Mutations in a minibinder against an ERAP1-like C-terminal domain-containing protein

The target is an ERAP1-like C-terminal domain-containing protein from Pooideae.

Target sequence: VLQAAYLAVMQNVSSSNRSGYDALRKIYKESAEGEERLQVLGILSSCRDKGIVLESLNLIFTSEVRNQDAYILLRGIQPEAREISWNWLKENWELISKTFAGSLITDFVETIVPLFTSNEKAAEISKFFATRTKPGFERTLKQSLENVRISARWAEGIRSEPGLAQTVRELLAKP

Starting binder sequence: GNEEVVDRIVFQRQKAVEAEKRRTGRKYLTAEESDDVAAVFLSRLLAILAAGDSSALRAFLSN

Computed backbone of the complex, before any changes:
Amino acid sequence: VLQAAYLAVMQNVSSSNRSGYDALRKIYKESAEGEERLQVLGILSSCRDKGIVLESLNLIFTSEVRNQDAYILLRGIQPEAREISWNWLKENWELISKTFAGSLITDFVETIVPLFTSNEKAAEISKFFATRTKPGFERTLKQSLENVRISARWAEGIRSEPGLAQTVRELLAKP
Amino acid sequence: GNEEVVDRIVFQRQKAVEAEKRRTGRKYLTAEESDDVAAVFLSRLLAILAAGDSSALRAFLSN
């Protein structure tokens, strides 16, 4: 219930219409209810505005988000923000590797990589990490890349169904 | 457009597979088990579309 309301707020935020985002950030900082705080944390990245997504991701490097809680924010990333999130991961890989214990580093890969749905992207991701190996990380990367390939097959299957995506779009447009 | 819908459907399929792992206590599903979950997911989507229920569709795609 609360999570659905928070997600609805985040659907309408932008850099020029930030008040909903700012209100949720305040709730996260100030709420005395731990469950409420973590529910809010889990949706702060759940929007399509690139600037707000980056602002939320960068909270991970501040004292506002404990290292063990970063996965909660990362799990909120939506498909519309996958490219900016992947670019953010690449740009910050060195910092992430130095800041997070090995068991926590895999959270970044598991939440971001499977958002992609093309074999071309799977190859790009594989190439990026080929020169950036970490102990205990390779199994997670392998599984995440397999999830991308499975998703690529599903995306092609959905495209091949006549009119399916258009029917969904038209129905979503109704009140 | 249509590619955003494709991406959203694929994303929700992944969420359904993850929910099945949580429901059963399984860390991994076989490819066949994952495909079975995905088939049920697709069947539910098609039923919502056949009913023309825009409210149910929004709920189905936003979880």
């Amino acid at each position: 219930v609360l999570q659905a309301a928070y997600l609805a707020v985040m659907q309408n935020v932008s850099s020029s219409n930030r008040s909903g985002y700012d209100a949720l950030r305040k709730i996260y900082k100030e709420s005395a209810e731990g469950e409420e705080r973590l529910q809010v944390l889990g949706i702060l990245s759940s929007c399509r505005d690139k600037g707000i997504v980056l602002e939320s991701l960068n909270l991970i490097f501040t004292s506002e988000v404990r290292n063990q809680d970063a996965y909660i924010l990362l799990r909120g990333i939506q498909p519309e923000a996958r490219e900016i999130s992947w670019n953010w991961l690449k740009e910050n890989w060195e910092l992430i590797s130095k800041t997070f214990a090995g068991s926590l580093i895999t959270d970044f890969v598991e939440t971001i990589v499977p958002l992609f749905t093309s074999n071309e992207k799977a190859a790009e991701i594989s190439k990026f990490f080929a020169t950036r190996t970490k102990p205990g990380f390779e199994r997670t990367l392998k599984q995440s890349l397999e999830n991308v390939r499975i998703s690529a097959r599903w995306a092609e299957g959905i495209r091949s169904e006549p009119g399916l995506a258009q029917t969904v779009r038209e129905l979503l447009a109704k009140p | 457009g249509n590619e955003e819908v494709v991406d959203r459907i694929v994303f929700q399929r992944q969420k359904a597979v993850e929910a099945e792992k949580r429901r059963t206590g399984r860390k991994y599903l076989t490819a066949e088990e994952s495909d079975d979950v995905a088939a049920v997911f697709l069947s539910r989507l098609l039923a919502i579309l056949a009913a023309g229920d825009s409210s149910a569709l929004r709920a189905f795609l936003s979880n």

All structures and binding outcomes described here are computed predictions, not experimental measurements.

Trial 1 introduces I48L into the starting binder, and predicted binding is essentially unchanged. Ile48, in the binder's second helix, only grazes target Leu171, and the similarly sized leucine does the same. Binder Asn2 gains a hydrogen bond to target Gln166 without evident benefit. The starting design remains the parent sequence, the best so far and the basis for the next mutation.

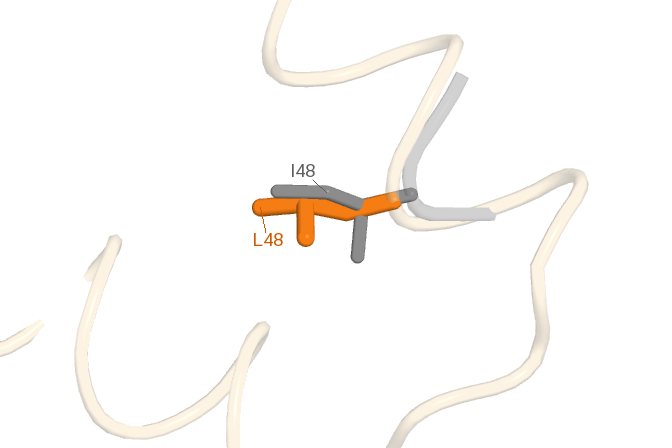
Close-up of I48L, with no target residue near enough to draw; close-ups show the old side chain in gray, the new one in orange and target residues in blue. Only one of the repeated predictions is pictured each time, with dashes for its possible hydrogen bonds; only those that persist from model to model count as bonds in the text.

Trial 2 combines F11W+L61V and scores below the parent sequence. Phe11, in the binder's first helix, lies against target Gln78, Pro79 and Leu115, whereas the larger tryptophan loses Leu115. In the third helix, valine retains the contact of Leu61 with target Leu172. A poorer fit of the larger ring is plausible, although the shorter valine may also contribute. Neither mutation is kept.

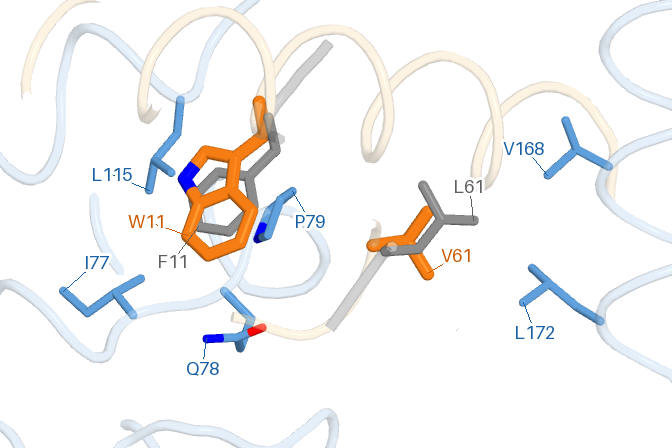
F11W+L61V with target Ile77, Gln78, Pro79, Leu115, Val168 and Leu172.

Trial 3 tests I9W+S54I, and predicted binding is weaker. In the first helix, Ile9 touches target Ile158, while tryptophan also reaches Ser151, Trp154 and Ala155. In the third, isoleucine rests on target Leu171 and Lys174 but lacks the hydrogen bond from Ser54 to the Pro175 backbone. The binder shifts, and its Asn2 leaves target Ala165 and Arg169 for Ile158 and Arg159. The added bulk may displace the first helix rather than fill a gap. The pair is discarded.

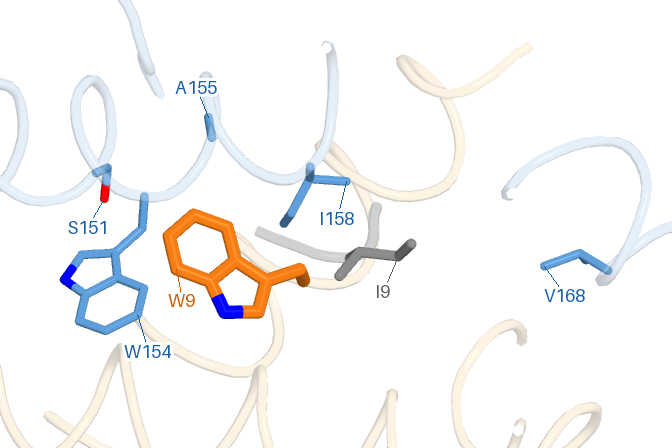
I9W with target Ser151, Trp154, Ala155, Ile158 and Val168.

Trial 4 makes E4A+K15L in the first helix and scores about level with the parent sequence. Alanine removes the salt bridge between Glu4 and target Arg48, and leucine gives up the faint contact of Lys15 with target Arg75. Binder Phe11 also loses touch with target Gln78. The salt bridge appears dispensable, perhaps because water competes for such charge pairs. The parent sequence is retained.

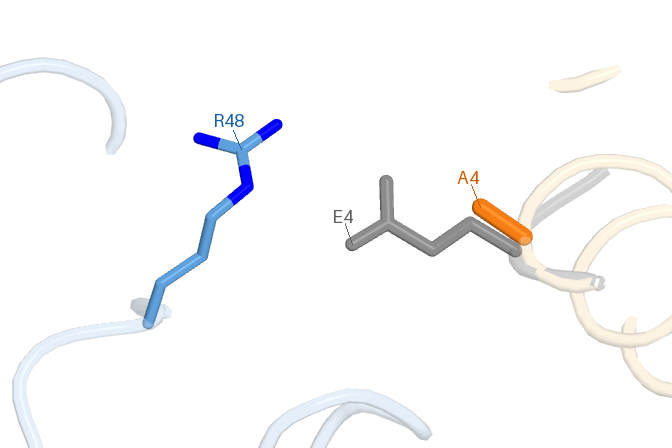
E4A with target Arg48.

With S55E in trial 5, predicted binding stays much the same. Neither serine nor glutamate at this third-helix position makes a persistent contact with the target, so the added charge has no apparent partner. The mutation is not adopted.

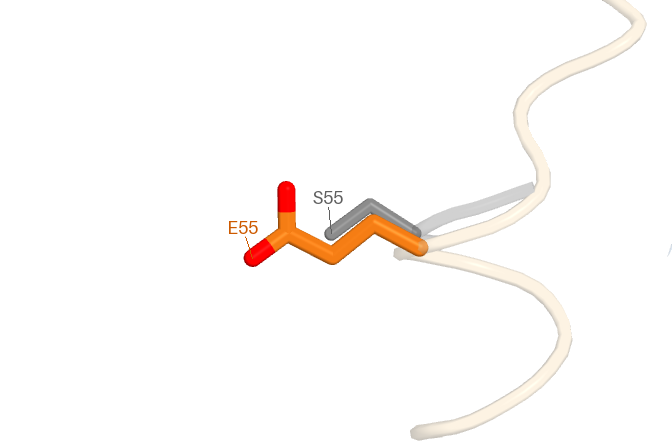
S55E, with no target residue near enough to draw.

Trial 6 introduces L57P, which scores far below the parent sequence. Leu57, in the third helix, sits against a hydrophobic patch formed by target Val168, Leu171 and Leu172, of which proline reaches only Leu171. Binder Asn2 also trades its hydrogen bond with target Arg169 for one with Gln166. Proline covers less of the patch and, lacking a backbone amide hydrogen, probably disturbs the helix as well. Leucine is retained.

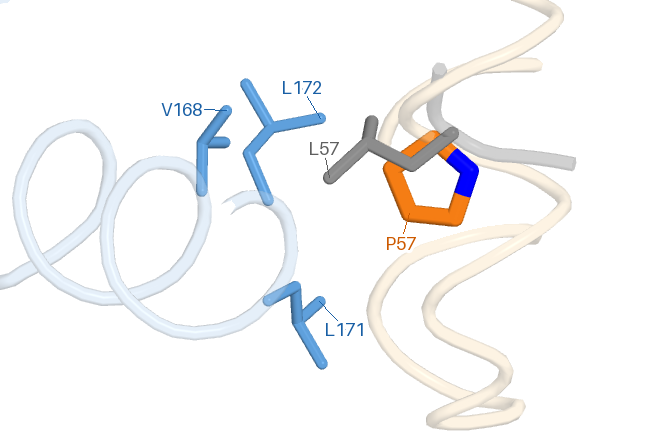
L57P with target Val168, Leu171 and Leu172.

In trial 7, D53H leaves predicted binding about where it was. Asp53 lies in the loop before the binder's third helix and, like the histidine replacing it, only brushes target Leu171. Its negative charge seems to matter little, and the parent sequence stands.

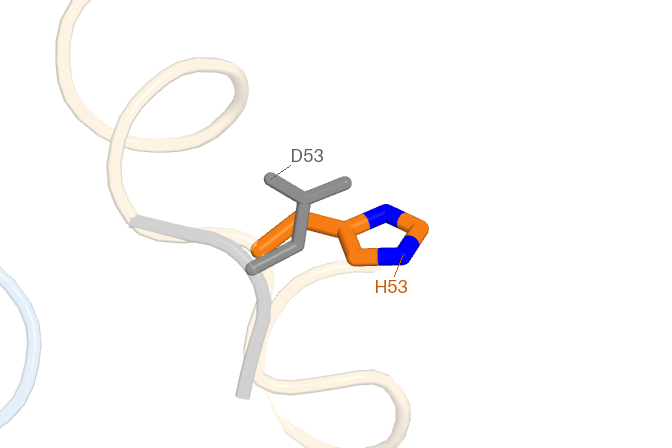
D53H, with no target residue near enough to draw.

Trial 8 tests R58L and scores on a par with the parent sequence. Arg58, in the third helix, lies against target Leu172 and hydrogen-bonds to the backbone of Leu172 and Lys174. Leucine preserves only the nonpolar contact, and binder Ser54 loses its bond to the target Pro175 backbone. These hydrogen bonds at the end of the target chain appear to add little, or leucine's packing makes up for them. The mutation is not carried forward.

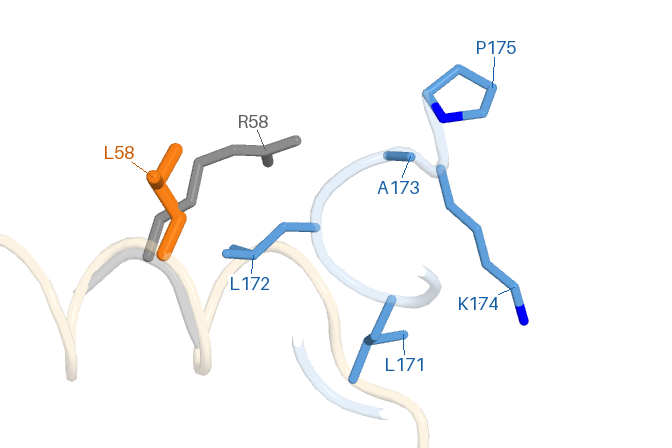
R58L with target Leu171, Leu172, Ala173, Lys174 and Pro175.

Trial 9 pairs R13H+L49F, and predicted binding is much weaker. Histidine keeps the contact that Arg13, in the first helix, makes with target Trp154. In the second helix, Leu49 touches target Thr167 and Val168, while phenylalanine exchanges Thr167 for Leu164. Binder Leu42 gains contact with Trp154. Rigid rings may fit these sites less well than flexible chains, but the contacts do not explain so large a drop or assign it to either mutation. Both are dropped.

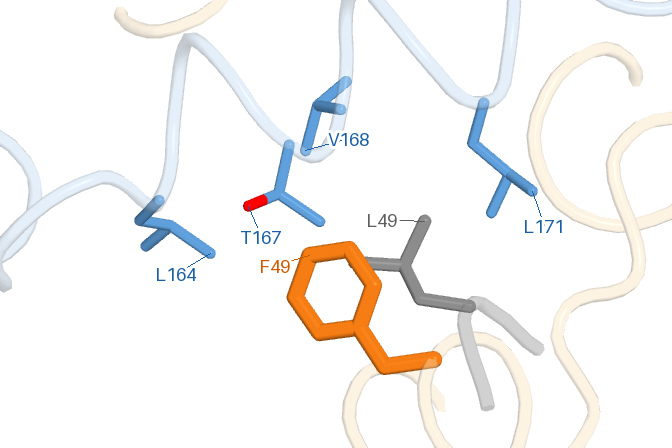
L49F with target Leu164, Thr167, Val168 and Leu171.

Trial 10 makes K15W, with no appreciable change in predicted binding. Lys15 is only marginally in contact with target Arg75, and tryptophan finds no lasting partner. As with leucine in trial 4, a hydrophobic side chain here seems to lie outside the interface. Lysine stays.

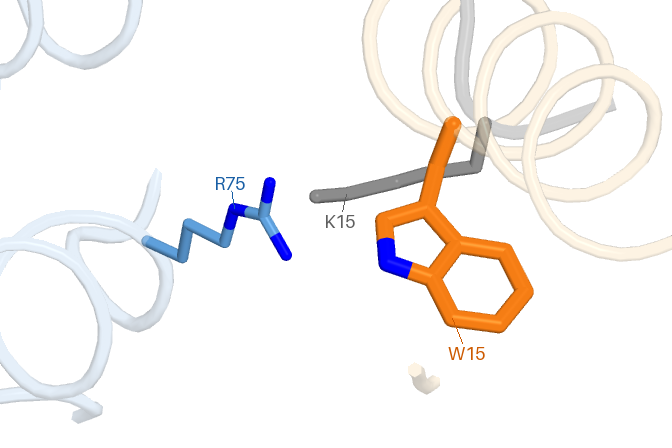
K15W with target Arg75.

Trial 11 combines V6F+A38R and scores below the parent sequence. Val6, in the first helix, touches target Ala155, and phenylalanine extends to Thr117, Trp154 and Ile158 as well. In the second helix, replacing Ala38 with arginine moves its contact from target Trp154 to Ile150. Binder Ile9 switches from target Ile158 to Trp154, and binder Lys27 gains polar contacts with target Thr106 and Glu110. Crowding around Trp154 may outweigh the new contacts, though either mutation could be responsible. Neither is kept.

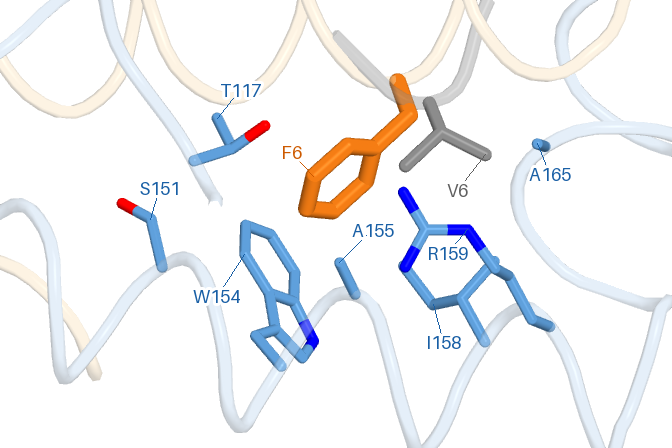
V6F with target Thr117, Ser151, Trp154, Ala155, Ile158, Arg159 and Ala165.

Trial 12 introduces I48W, and predicted binding weakens. Tryptophan, like isoleucine, scarcely reaches target Leu171. Binder Ser54 loses its hydrogen bond to target Pro175, but that loss is tolerated in trial 8, so the contacts offer little explanation. Since leucine is accepted here, the large ring may fit poorly within the binder itself. Ile48 is retained.

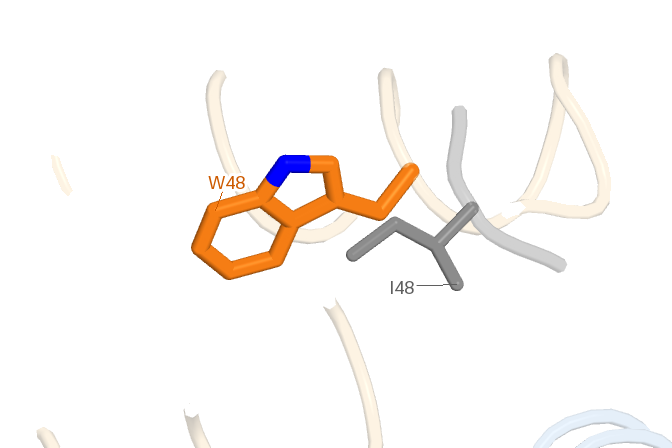
I48W, with no target residue near enough to draw.

In trial 13, D53S scores about the same as the parent sequence. Serine skims target Leu171 just as aspartate and histidine do, again suggesting that this loop position has little role at the interface. The parent sequence is unchanged.

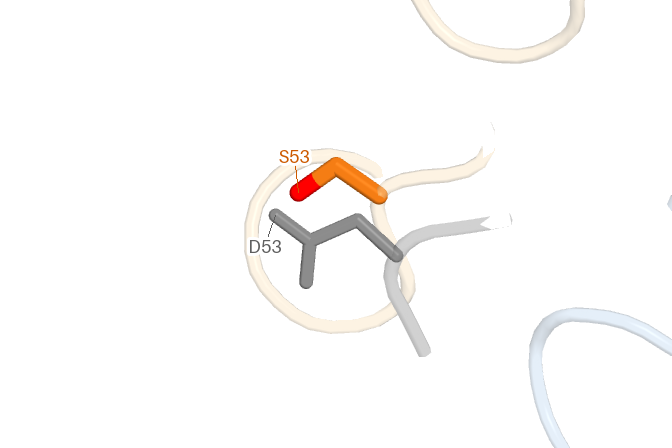
D53S, with no target residue near enough to draw.

Trial 14 tests V10M, and predicted binding is stronger. Both side chains reach from the first helix to target Thr117, Ser151, Trp154 and Ala155, but the longer, flexible methionine probably fills this site more completely. Neighboring binder residues also engage: Val6 touches target Arg159, Arg13 hydrogen-bonds to target Ser151, and Gln14 to target Asn147. The bond from binder Ser54 to target Pro175 is lost. The V10M design becomes the parent sequence.

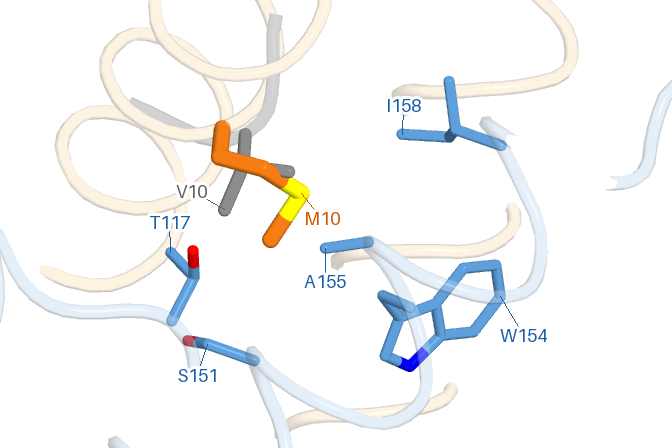
V10M with target Thr117, Ser151, Trp154, Ala155 and Ile158.

Trial 15 makes Y28E+L57F and scores far below the new parent sequence. Tyr28, in the loop after the binder's first helix, lies against target Arg139, Thr140 and Gln143 and hydrogen-bonds to Thr140; glutamate retains only Gln143. Phenylalanine meets the same patch as Leu57, but binder Val5 loses target Ala165 and Arg169, and binder Asn2 loses its bond to Arg169. Removing the tyrosine ring, wedging a larger residue into the patch, or both could account for the result. The pair is discarded.

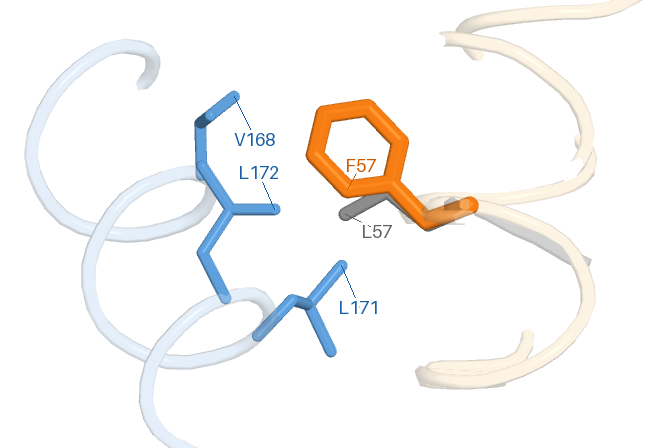
L57F with target Val168, Leu171 and Leu172.

Trial 16 combines V6R+A38S and scores above the parent sequence. Whereas Val6 touches target Ala155 and Arg159, arginine lies along Ile158, Arg159 and Ala165. Its long aliphatic stem may pack well enough to offset the nearby like charge of Arg159. Serine, like Ala38, stays against target Trp154. Binder Glu3, Ile9 and Leu42 lose packing on target Arg159, Ile158 and Trp154, respectively. Unlike the pair in trial 11, this one avoids adding bulk beside Trp154, which may explain the difference, but neither mutation is tested alone. Both join V10M in the parent sequence.

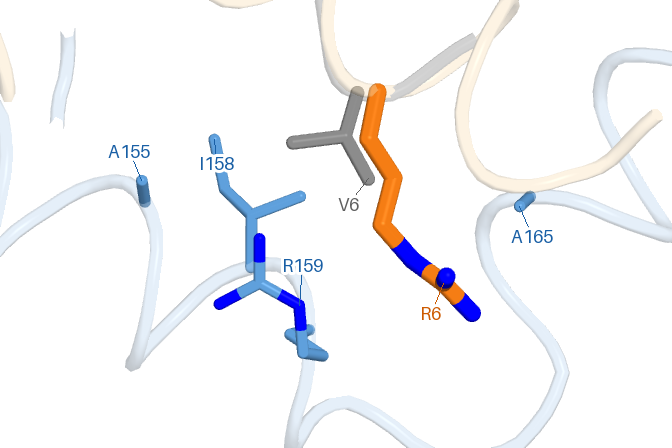
V6R with target Ala155, Ile158, Arg159 and Ala165.

Trial 17 pairs I9L+D35E, and predicted binding is weaker. Leucine makes firmer contact with target Ile158, which Ile9 now only grazes. In the second helix, glutamate preserves the salt bridge of Asp35 with target Arg153 and its hydrogen bond to Trp154, but no longer packs against that ring. Binder Leu42 regains Trp154, and binder Lys27 forms a salt bridge with target Glu110. The shorter aspartate may suit the spacing better, although the leucine could equally be responsible. Neither mutation is kept.

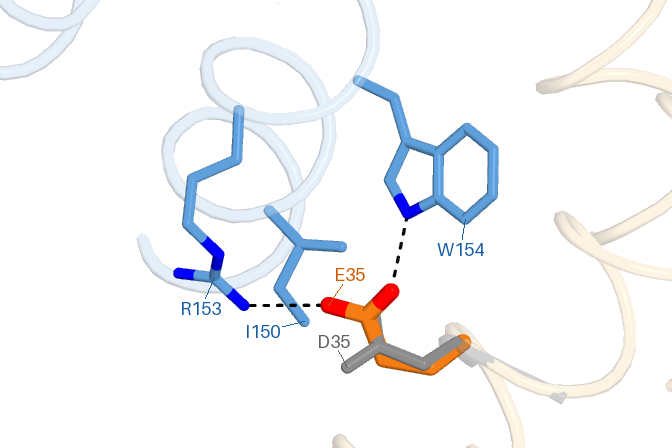
D35E with target Ile150, Arg153 and Trp154.

The best design overall is that of trial 16, V6R+V10M+A38S. It scores far above the starting binder, and its interface is predicted with confidence.

Final binder sequence: GNEEVRDRIMFQRQKAVEAEKRRTGRKYLTAEESDDVSAVFLSRLLAILAAGDSSALRAFLSN

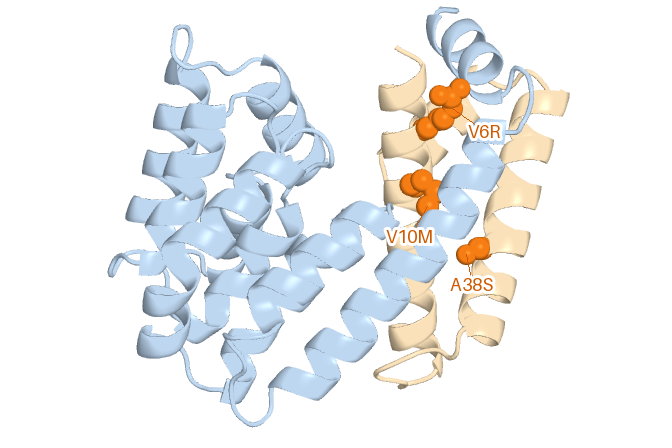
The final complex, with the target in pale blue, the binder in pale orange and side chains that differ from the start as orange spheres.

The predictions favor a binder that fits closely around target Trp154 and covers the hydrophobic patch of Val168, Leu171 and Leu172. Near Trp154, the clearest preference is for flexible methionine over valine at binder position 10, accompanied by hydrogen bonds from binder Arg13 and Gln14. Arginine at position 6 and a small serine at 38 are favored as a pair. The patch appears best served by aliphatic binder residues, notably Leu57 and Leu49. Evidence from paired mutations also supports keeping binder Ile9, Phe11 against target Leu115, Tyr28 against target Arg139 and Gln143, and Asp35 beside target Arg153.

The predictions disfavor proline at binder position 57 and tryptophan at 48. Larger aromatic residues at 6, 9, 11, 49 and 57 occur only in designs that score below the parent sequence, though always alongside a second mutation. Substitutions tried at binder positions 4, 15, 53, 55 and 58 make little difference, so predicted binding appears to depend more on a close fit at the two main sites than on additional contacts or peripheral charges.